# Reading mutations in a minibinder against a DUF2063 protein

The target is a DUF2063 domain-containing protein from Phyllobacteriaceae.

Target sequence: MTSTAAAPTHADTGGVTPSPGAAAETVAARLDQRVAALDGTPHELFARLYRCSTVHWVERLSGQPDADMVFRLIPHFFALYEERVGAVIAGRSSCPAHWKPYFDACRSPHWRHRPADAWRIVIAGVHAHTTIDLRDAIVRTAADHRLAHGRLPDLDAFETLMFGSVCDRSFAEAAVAFCDHNRQTGGPLLGSRLAAQSPNGLIAVWGGWLRAWRRSAWADARARIACAHGPT

Starting binder: MKELSELTKEEIIDELKKADSGEGLKVAAIVAYNDTANEEIKKILDEILDKIDELTEDGDYGAVTEEELDELKKKYQKLKNL

Predicted structure:
Amino acid sequence: MTSTAAAPTHADTGGVTPSPGAAAETVAARLDQRVAALDGTPHELFARLYRCSTVHWVERLSGQPDADMVFRLIPHFFALYEERVGAVIAGRSSCPAHWKPYFDACRSPHWRHRPADAWRIVIAGVHAHTTIDLRDAIVRTAADHRLAHGRLPDLDAFETLMFGSVCDRSFAEAAVAFCDHNRQTGGPLLGSRLAAQSPNGLIAVWGGWLRAWRRSAWADARARIACAHGPT
Amino acid sequence: MKELSELTKEEIIDELKKADSGEGLKVAAIVAYNDTANEEIKKILDEILDKIDELTEDGDYGAVTEEELDELKKKYQKLKNL
């Protein structure tokens, strides 16, 4: 039920590589720390949604016998967020182009009081992360697999896992939890009906747009893998 | 892959037409706002967003009626003239 059960850490194992599931759980814990560090800034909004998404994704995939490729994806996906958002917030990097709408939205002086400005931040972050970052994470995951095993992973099986009902359900649950949190805490996303159980709210907003963005990232990743490694 | 999807004016209008709730219209308008470089389109989308936020200012999850949704959709007719 929580990340505390069997919570191995990579650093404590003296060279023993944690399981893919344990590595993914470590990312969820690091996202908790990121949310806390960004408290009171506009960057907390996307970080919290991202944390909710990762927690629910890991939970739904746990116990699935074919989940390892997604568990291997999750650390790459988080590393790209840290490289492209975390480093920019810290002043260590310039903003990548696909994150510019997110950072533009974060500069609004009205993000605490204008719900549209708060939602601009969240939606721009989801778009940037589920298009180009997701594409690049998939490419990195395939490259790591080839390095470790001498061949590409089964991309058809990986696709089936990425776009199956387990992932769809986990993201729907995360959206509900995120909106419930904002409602309960009186956050800047007040007036949102994304947490509402209506057929027009949650399903229409998250399911349709998110699926389209993730599908585009997958298609681009697959083309890039083919160009870099050739047919297998 | 292109840095961001660039919706045409017609695609923006189509996405706004599809919305069947205030929240759906709000999200479609925000997606278009984040995607477009056209400042005139952004102004129209901001007008729509401001009205939606006005109608839901107190956090009332059912405040946007079907009639109000239809009136909000008329505001995007300005996009047709750009």

Every structure and binding outcome here is computed rather than measured.

## 1. G24P+D35Y+E57P

Binder Gly24 and Asp35 in helix 2 and Glu57 in a loop have no consistent target contact. The triple mutant is predicted to bind better and becomes the incumbent.

Pro24 meets target Val205, while Pro57 only grazes Leu190. Tyr35 lies against target Pro101 and His127 and hydrogen-bonds to the histidine. Its ring and hydroxyl plausibly suit that partly polar patch, but no single mutation can take the credit.

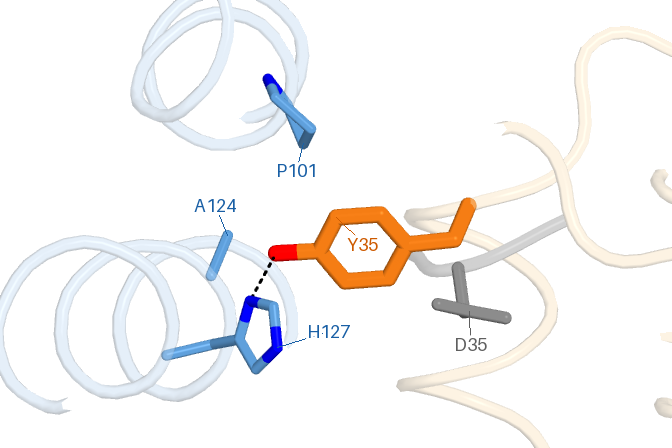
D35Y beside target Pro101, Ala124 and His127, with the old side chain gray, the new one orange and target residues blue. These views use one predicted model apiece and draw its polar contacts as dashes; some don't hold up in repeat predictions, and the text doesn't count them.

## 2. E23A+Y33D+D46Y

In helix 2, Glu23 touches target Gly201 and Leu202, and Tyr33 leans on Arg120. Asp46 in helix 3 forms a salt bridge with target Arg114. The variant comes out far behind in the prediction.

No reliable binding arrangement emerges. Lost packing and the lost charge pair are both possible causes.

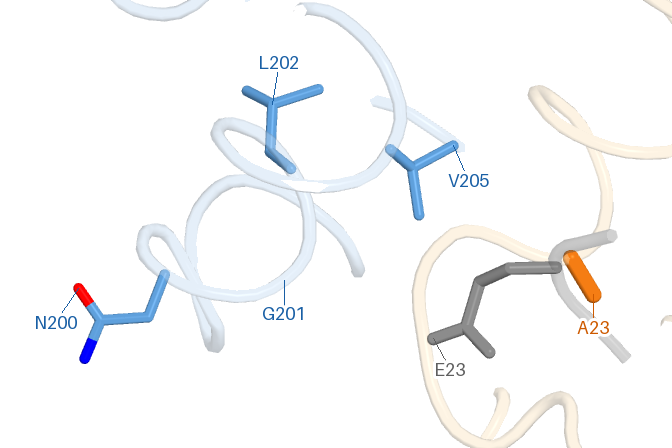
E23A near target Asn200, Gly201, Leu202 and Val205.

## 3. N34D

Asn34 in helix 2 hydrogen-bonds to target Arg120, including its backbone. This mutation alone is expected to reduce affinity sharply.

The binder's placement becomes uncertain. Aspartate might seem a natural partner for arginine, but it cannot donate a hydrogen bond to a backbone carbonyl, which is probably the amide's job here.

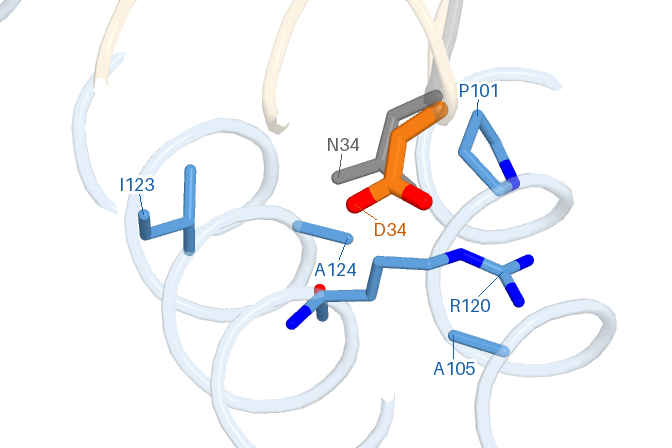
N34D overlaid on the incumbent's pose, near target Arg120, Ile123 and Ala124.

## 4. P24K

Pro24, early in helix 2, rests against target Val205. With lysine the design comes out ahead in the prediction, so the mutation is kept.

Lys24 still touches Val205, presumably through its hydrocarbon stem, and binder Tyr61 gains contact with target Leu202. A small adjustment in fit may be responsible, though the contacts at position 24 do not explain the gain.

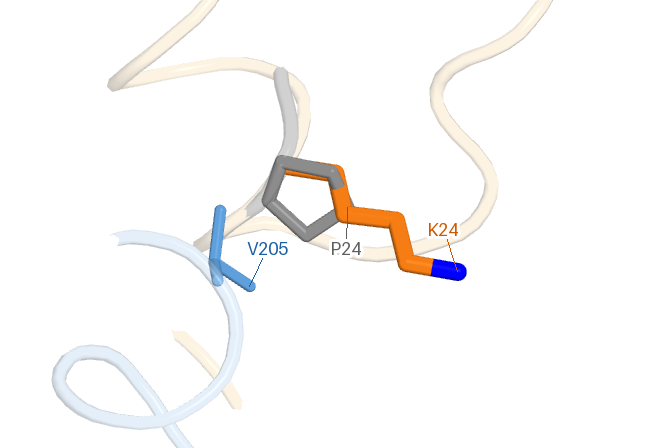
P24K next to target Val205.

## 5. L4Q+V27M+I30L

Loop residue Leu4 touches target Ala97, His98 and Pro101. In helix 2, Val27 meets target Val205 and Trp209, and Ile30 sits against Trp119, Arg120 and Ile123. The combination is predicted to bind much worse.

The complex cannot be modelled with confidence. Both helix mutations stay hydrophobic, so shape may matter, but polar Gln4 could also be responsible.

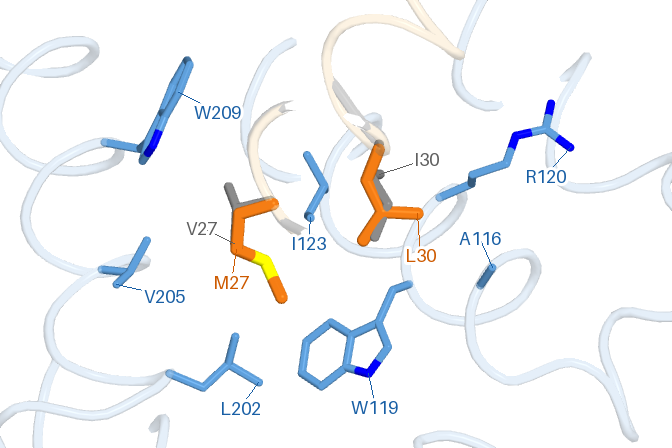
I30L and V27M overlaid on the incumbent's pose, near target Trp119, Ile123, Val205 and Trp209.

## 6. I30W+N34W+G59N

Ile30 and Asn34 both engage target Arg120, through packing and hydrogen bonds respectively. Loop residue Gly59 skims target Leu190, Gly191 and Leu194. The prediction puts this variant far behind.

It has no dependable docking position. The tryptophans probably crowd helix 2 away from the target, and the Asn34 amide is lost again.

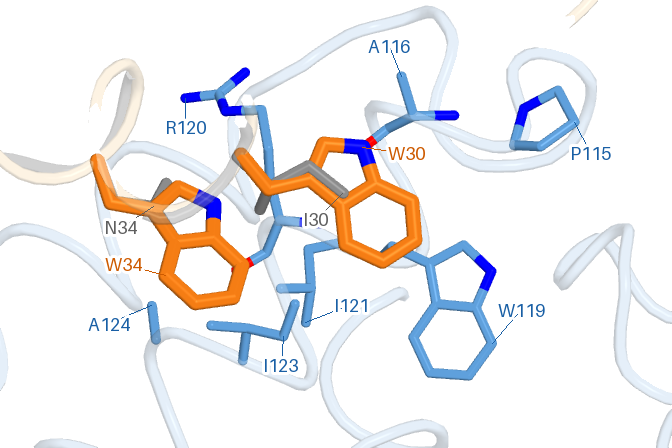
N34W and I30W overlaid on the incumbent's pose, near target Trp119, Arg120, Ile123 and Ala124.

## 7. M1T+D53W+G59I

The binder's terminal Met1 touches target Thr131, Ala217 and Asp220. Asp53 in helix 3 meets target Pro115, and Gly59 brushes the Leu190 region. A large reduction in affinity is expected.

No clear binding mode appears. Extra bulk at 53 or lost loop flexibility at 59 could contribute, but the effects cannot be separated.

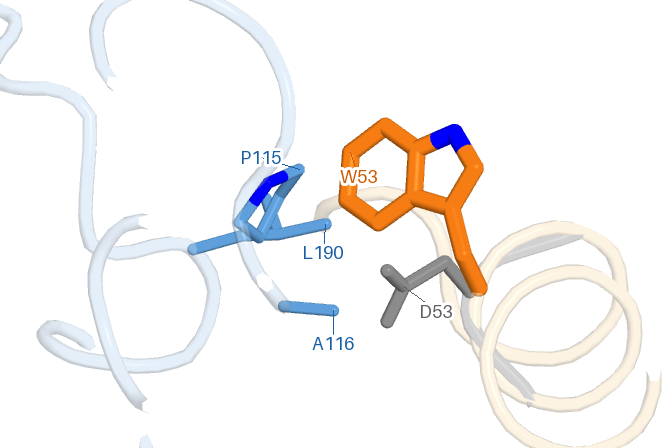
D53W overlaid on the incumbent's pose, near target Pro115, Ala116 and Leu190.

## 8. D60W

Asp60, in a binder loop, lies against target Leu194. With tryptophan there, the design is predicted to bind far worse.

Trp60 touches target Ser198 instead. Binder Glu23 and Tyr61 lose target Leu202, and Lys24 loses Val205, suggesting that accommodating the large ring disturbs packing elsewhere.

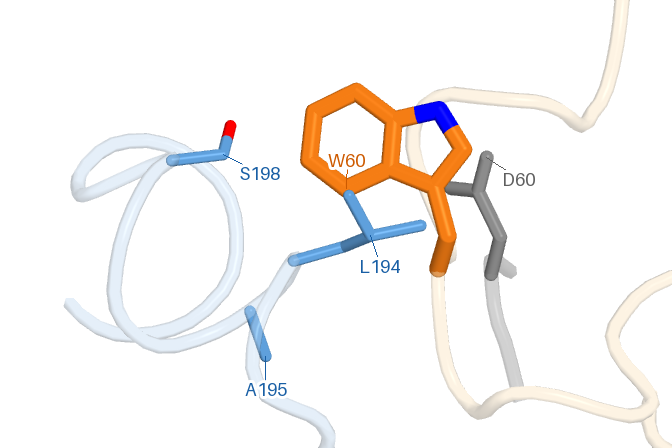
D60W with target Leu194, Ala195 and Ser198.

## 9. K24R

Lys24 in helix 2 contacts target Val205, and arginine retains its positive charge. The mutant lands far behind in the prediction.

Its position on the target is unresolved. Charge alone therefore seems not to explain lysine's advantage over proline. The broader guanidinium group may fit poorly, but no contacts establish this.

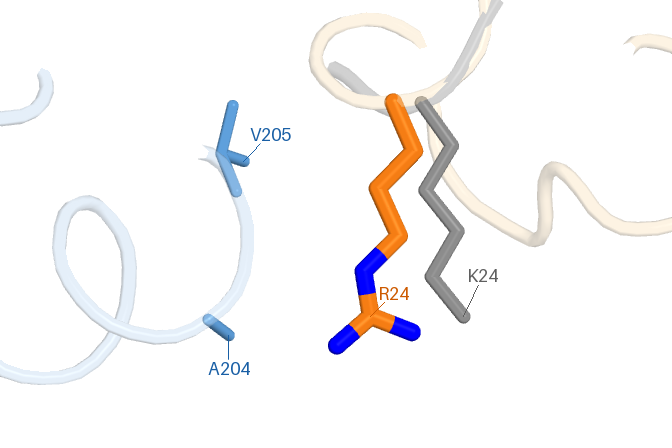
K24R beside target Ala204 and Val205.

## 10. K26Y

Lys26 in helix 2 rests on target Trp119. Tyrosine is expected to enhance affinity, and this variant becomes the incumbent.

Tyr26 keeps that contact, adds packing against target Ala116 and hydrogen-bonds to its backbone. Binder Ile30 also reaches Ala116, and Glu15 meets target Trp209, while Met1 loses Thr131. The ring likely covers this nonpolar patch better than a flexible lysine does.

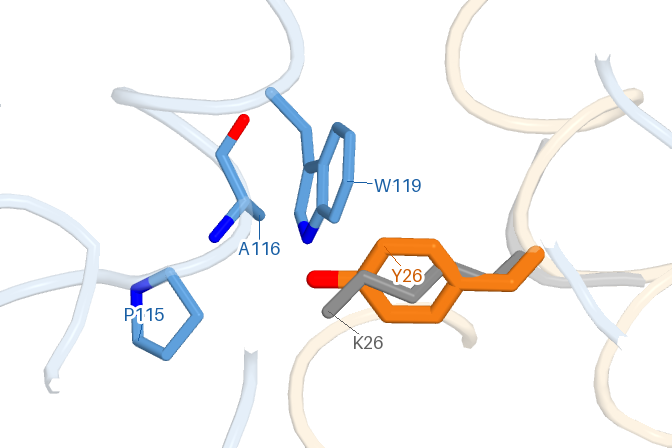
K26Y with target Pro115, Ala116 and Trp119.

## 11. L4F+I13K+I30K

Leu4 now touches target His127, and Ile30 nestles among Ala116, Trp119, Arg120 and Ile123. Ile13 in helix 1 has no persistent target contact. Predicted binding is much worse.

There is no trustworthy model of the complex. Lys30 would put a charge in a largely nonpolar site, and Lys13 might disturb the binder's own fold.

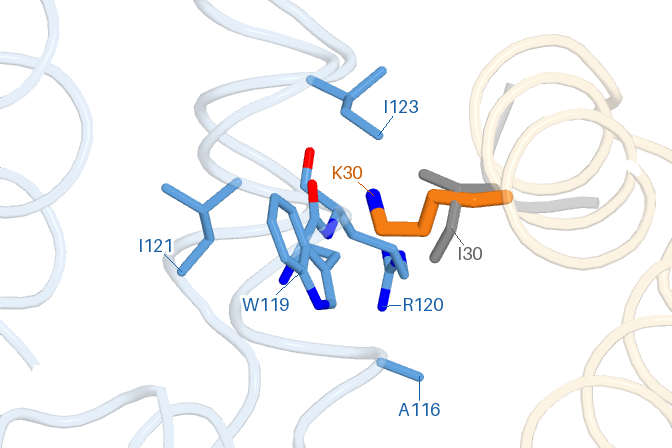
I30K overlaid on the incumbent's pose, near target Ala116, Trp119, Arg120 and Ile123.

## 12. E23W+V31G+Y35K

Along helix 2, Glu23 meets target Gly201 and Leu202, Val31 meets Trp209 and Trp213, and Tyr35 meets Pro101 and His127. Together the mutations are expected to reduce affinity greatly.

The binder shifts. Trp23 reaches target Trp119, Gln197 and Leu202, and Lys35 keeps the His127 hydrogen bond but loses Pro101. Gly31 has no lasting contact, so it probably costs hydrophobic packing as well as helix stability.

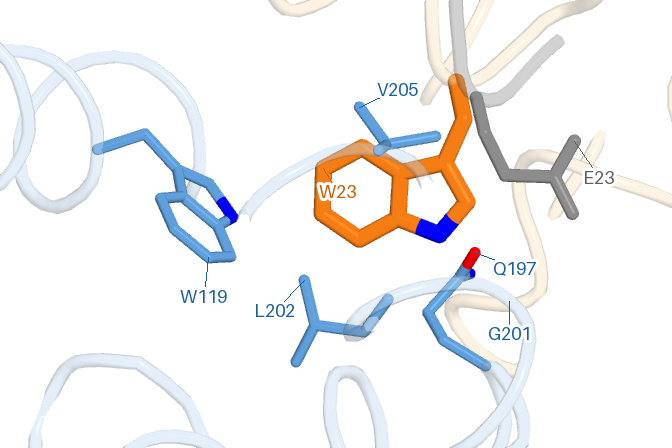
E23W among target Trp119, Gln197, Gly201, Leu202 and Val205.

## 13. I30V+V31T+Y61E

Ile30 fills the site beside target Trp119, Val31 touches Trp209 and Trp213, and loop residue Tyr61 lies against target Gln197. This set comes out far behind in the prediction.

The binder moves, although Val30 retains the same partners. Thr31 trades target Trp213 for Ile123, Glu61 merely brushes Leu194, and binder Glu23 loses its packing. New contacts from binder Met1 apparently cannot offset the smaller or more polar side chains.

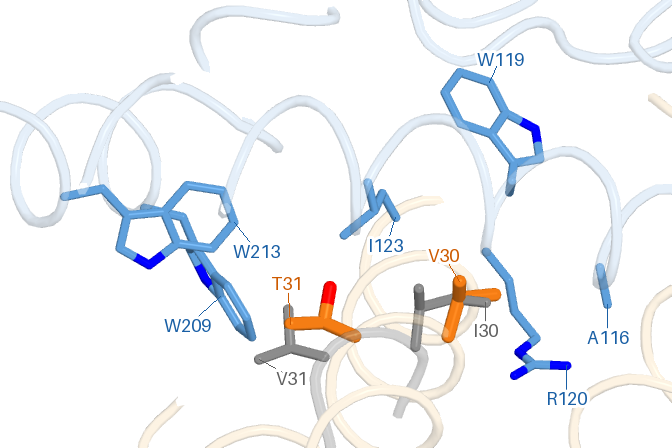
I30V and V31T with target Trp119, Ile123, Trp209 and Trp213.

## 14. A28L+D53L+T56Q

Ala28 in helix 2 grazes target Trp209. Asp53 touches target Pro115 and forms a salt bridge with Arg193, to which both it and loop residue Thr56 make backbone hydrogen bonds. The variant is predicted to bind much worse.

Leu53 keeps only Pro115, and Gln56 disengages. In the shifted complex, binder Leu28 and Leu4 reach target Trp209 while Glu15 and Val27 lose it. Both this rearrangement and the loss of the Arg193 interactions may contribute.

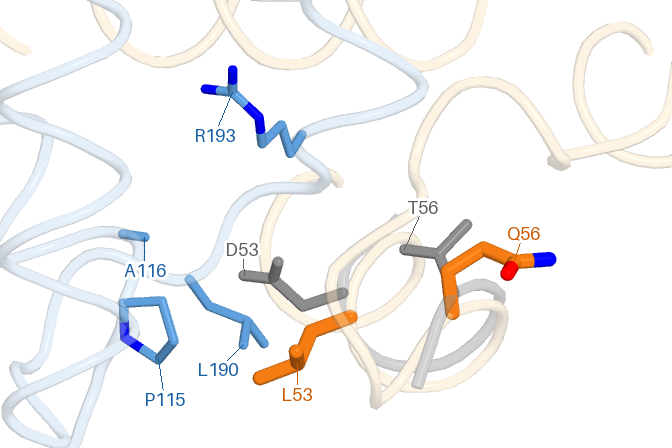
D53L and T56Q with target Pro115, Ala116, Leu190 and Arg193.

## 15. I30K

Binder Ile30, surrounded by target Ala116, Trp119, Arg120 and Ile123, now changes alone. Lysine is expected to reduce affinity severely.

No convincing bound arrangement remains, probably because a partly buried positive charge beside Arg120 is costly. This mutation could account for trial 11 by itself, though that does not show the other two were harmless.

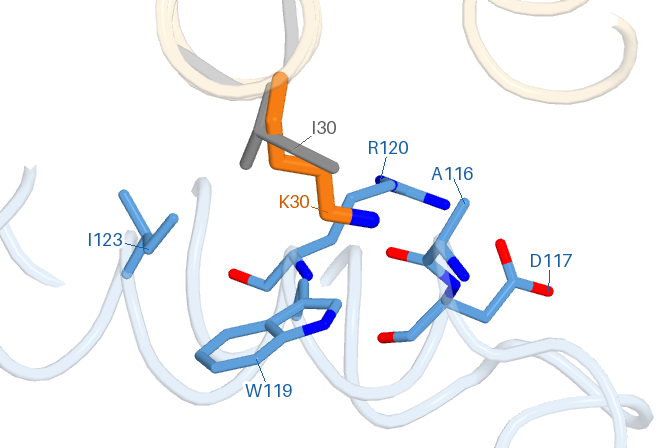
I30K overlaid on the incumbent's pose, near target Ala116, Asp117, Trp119, Arg120 and Ile123.

## The best design and what the target wants

The best design comes from trial 10. It carries G24K+K26Y+D35Y+E57P and is predicted to bind far better than the start.

Final binder: MKELSELTKEEIIDELKKADSGEKLYVAAIVAYNYTANEEIKKILDEILDKIDELTPDGDYGAVTEEELDELKKKYQKLKNL

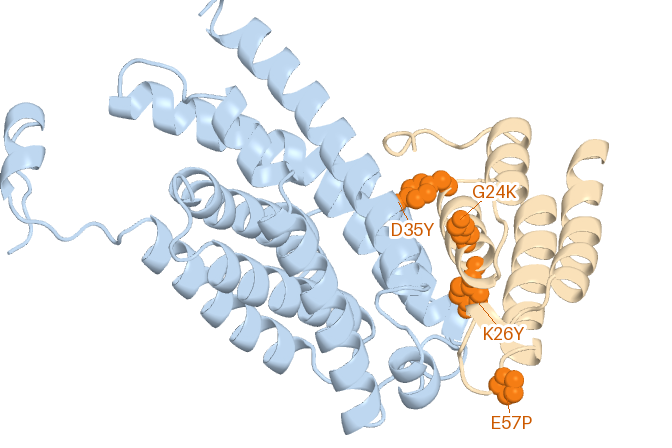
The final complex, with the target pale blue, the binder pale orange and side chains that differ from the start as orange spheres.

The predictions favor an interface built around binder helix 2. Compact hydrophobic Val27 and Val31 cover the target's Val205, Trp209 and Trp213 patch, while Ile30 fits beside Trp119 and Ile123. Single mutations support tyrosine over lysine at 26, isoleucine over lysine at 30, an amide over an acid at 34, and lysine over proline or arginine at 24. Tyr35 appears to suit target His127, although it, like the valines, is tested only in combinations.

Around this core, the favored design pairs binder acids with target arginines: Asp46 and Asp50 with Arg114, Asp53 with Arg193, and Glu3 with Arg135.

The predictions argue against lysine at 30, aspartate at 34 and tryptophan at 60, and more tentatively against stripping hydrophobic surface from 31 or removing the salt bridges. Even conservative swaps deserve caution, since N34D and K24R each carry a large predicted cost.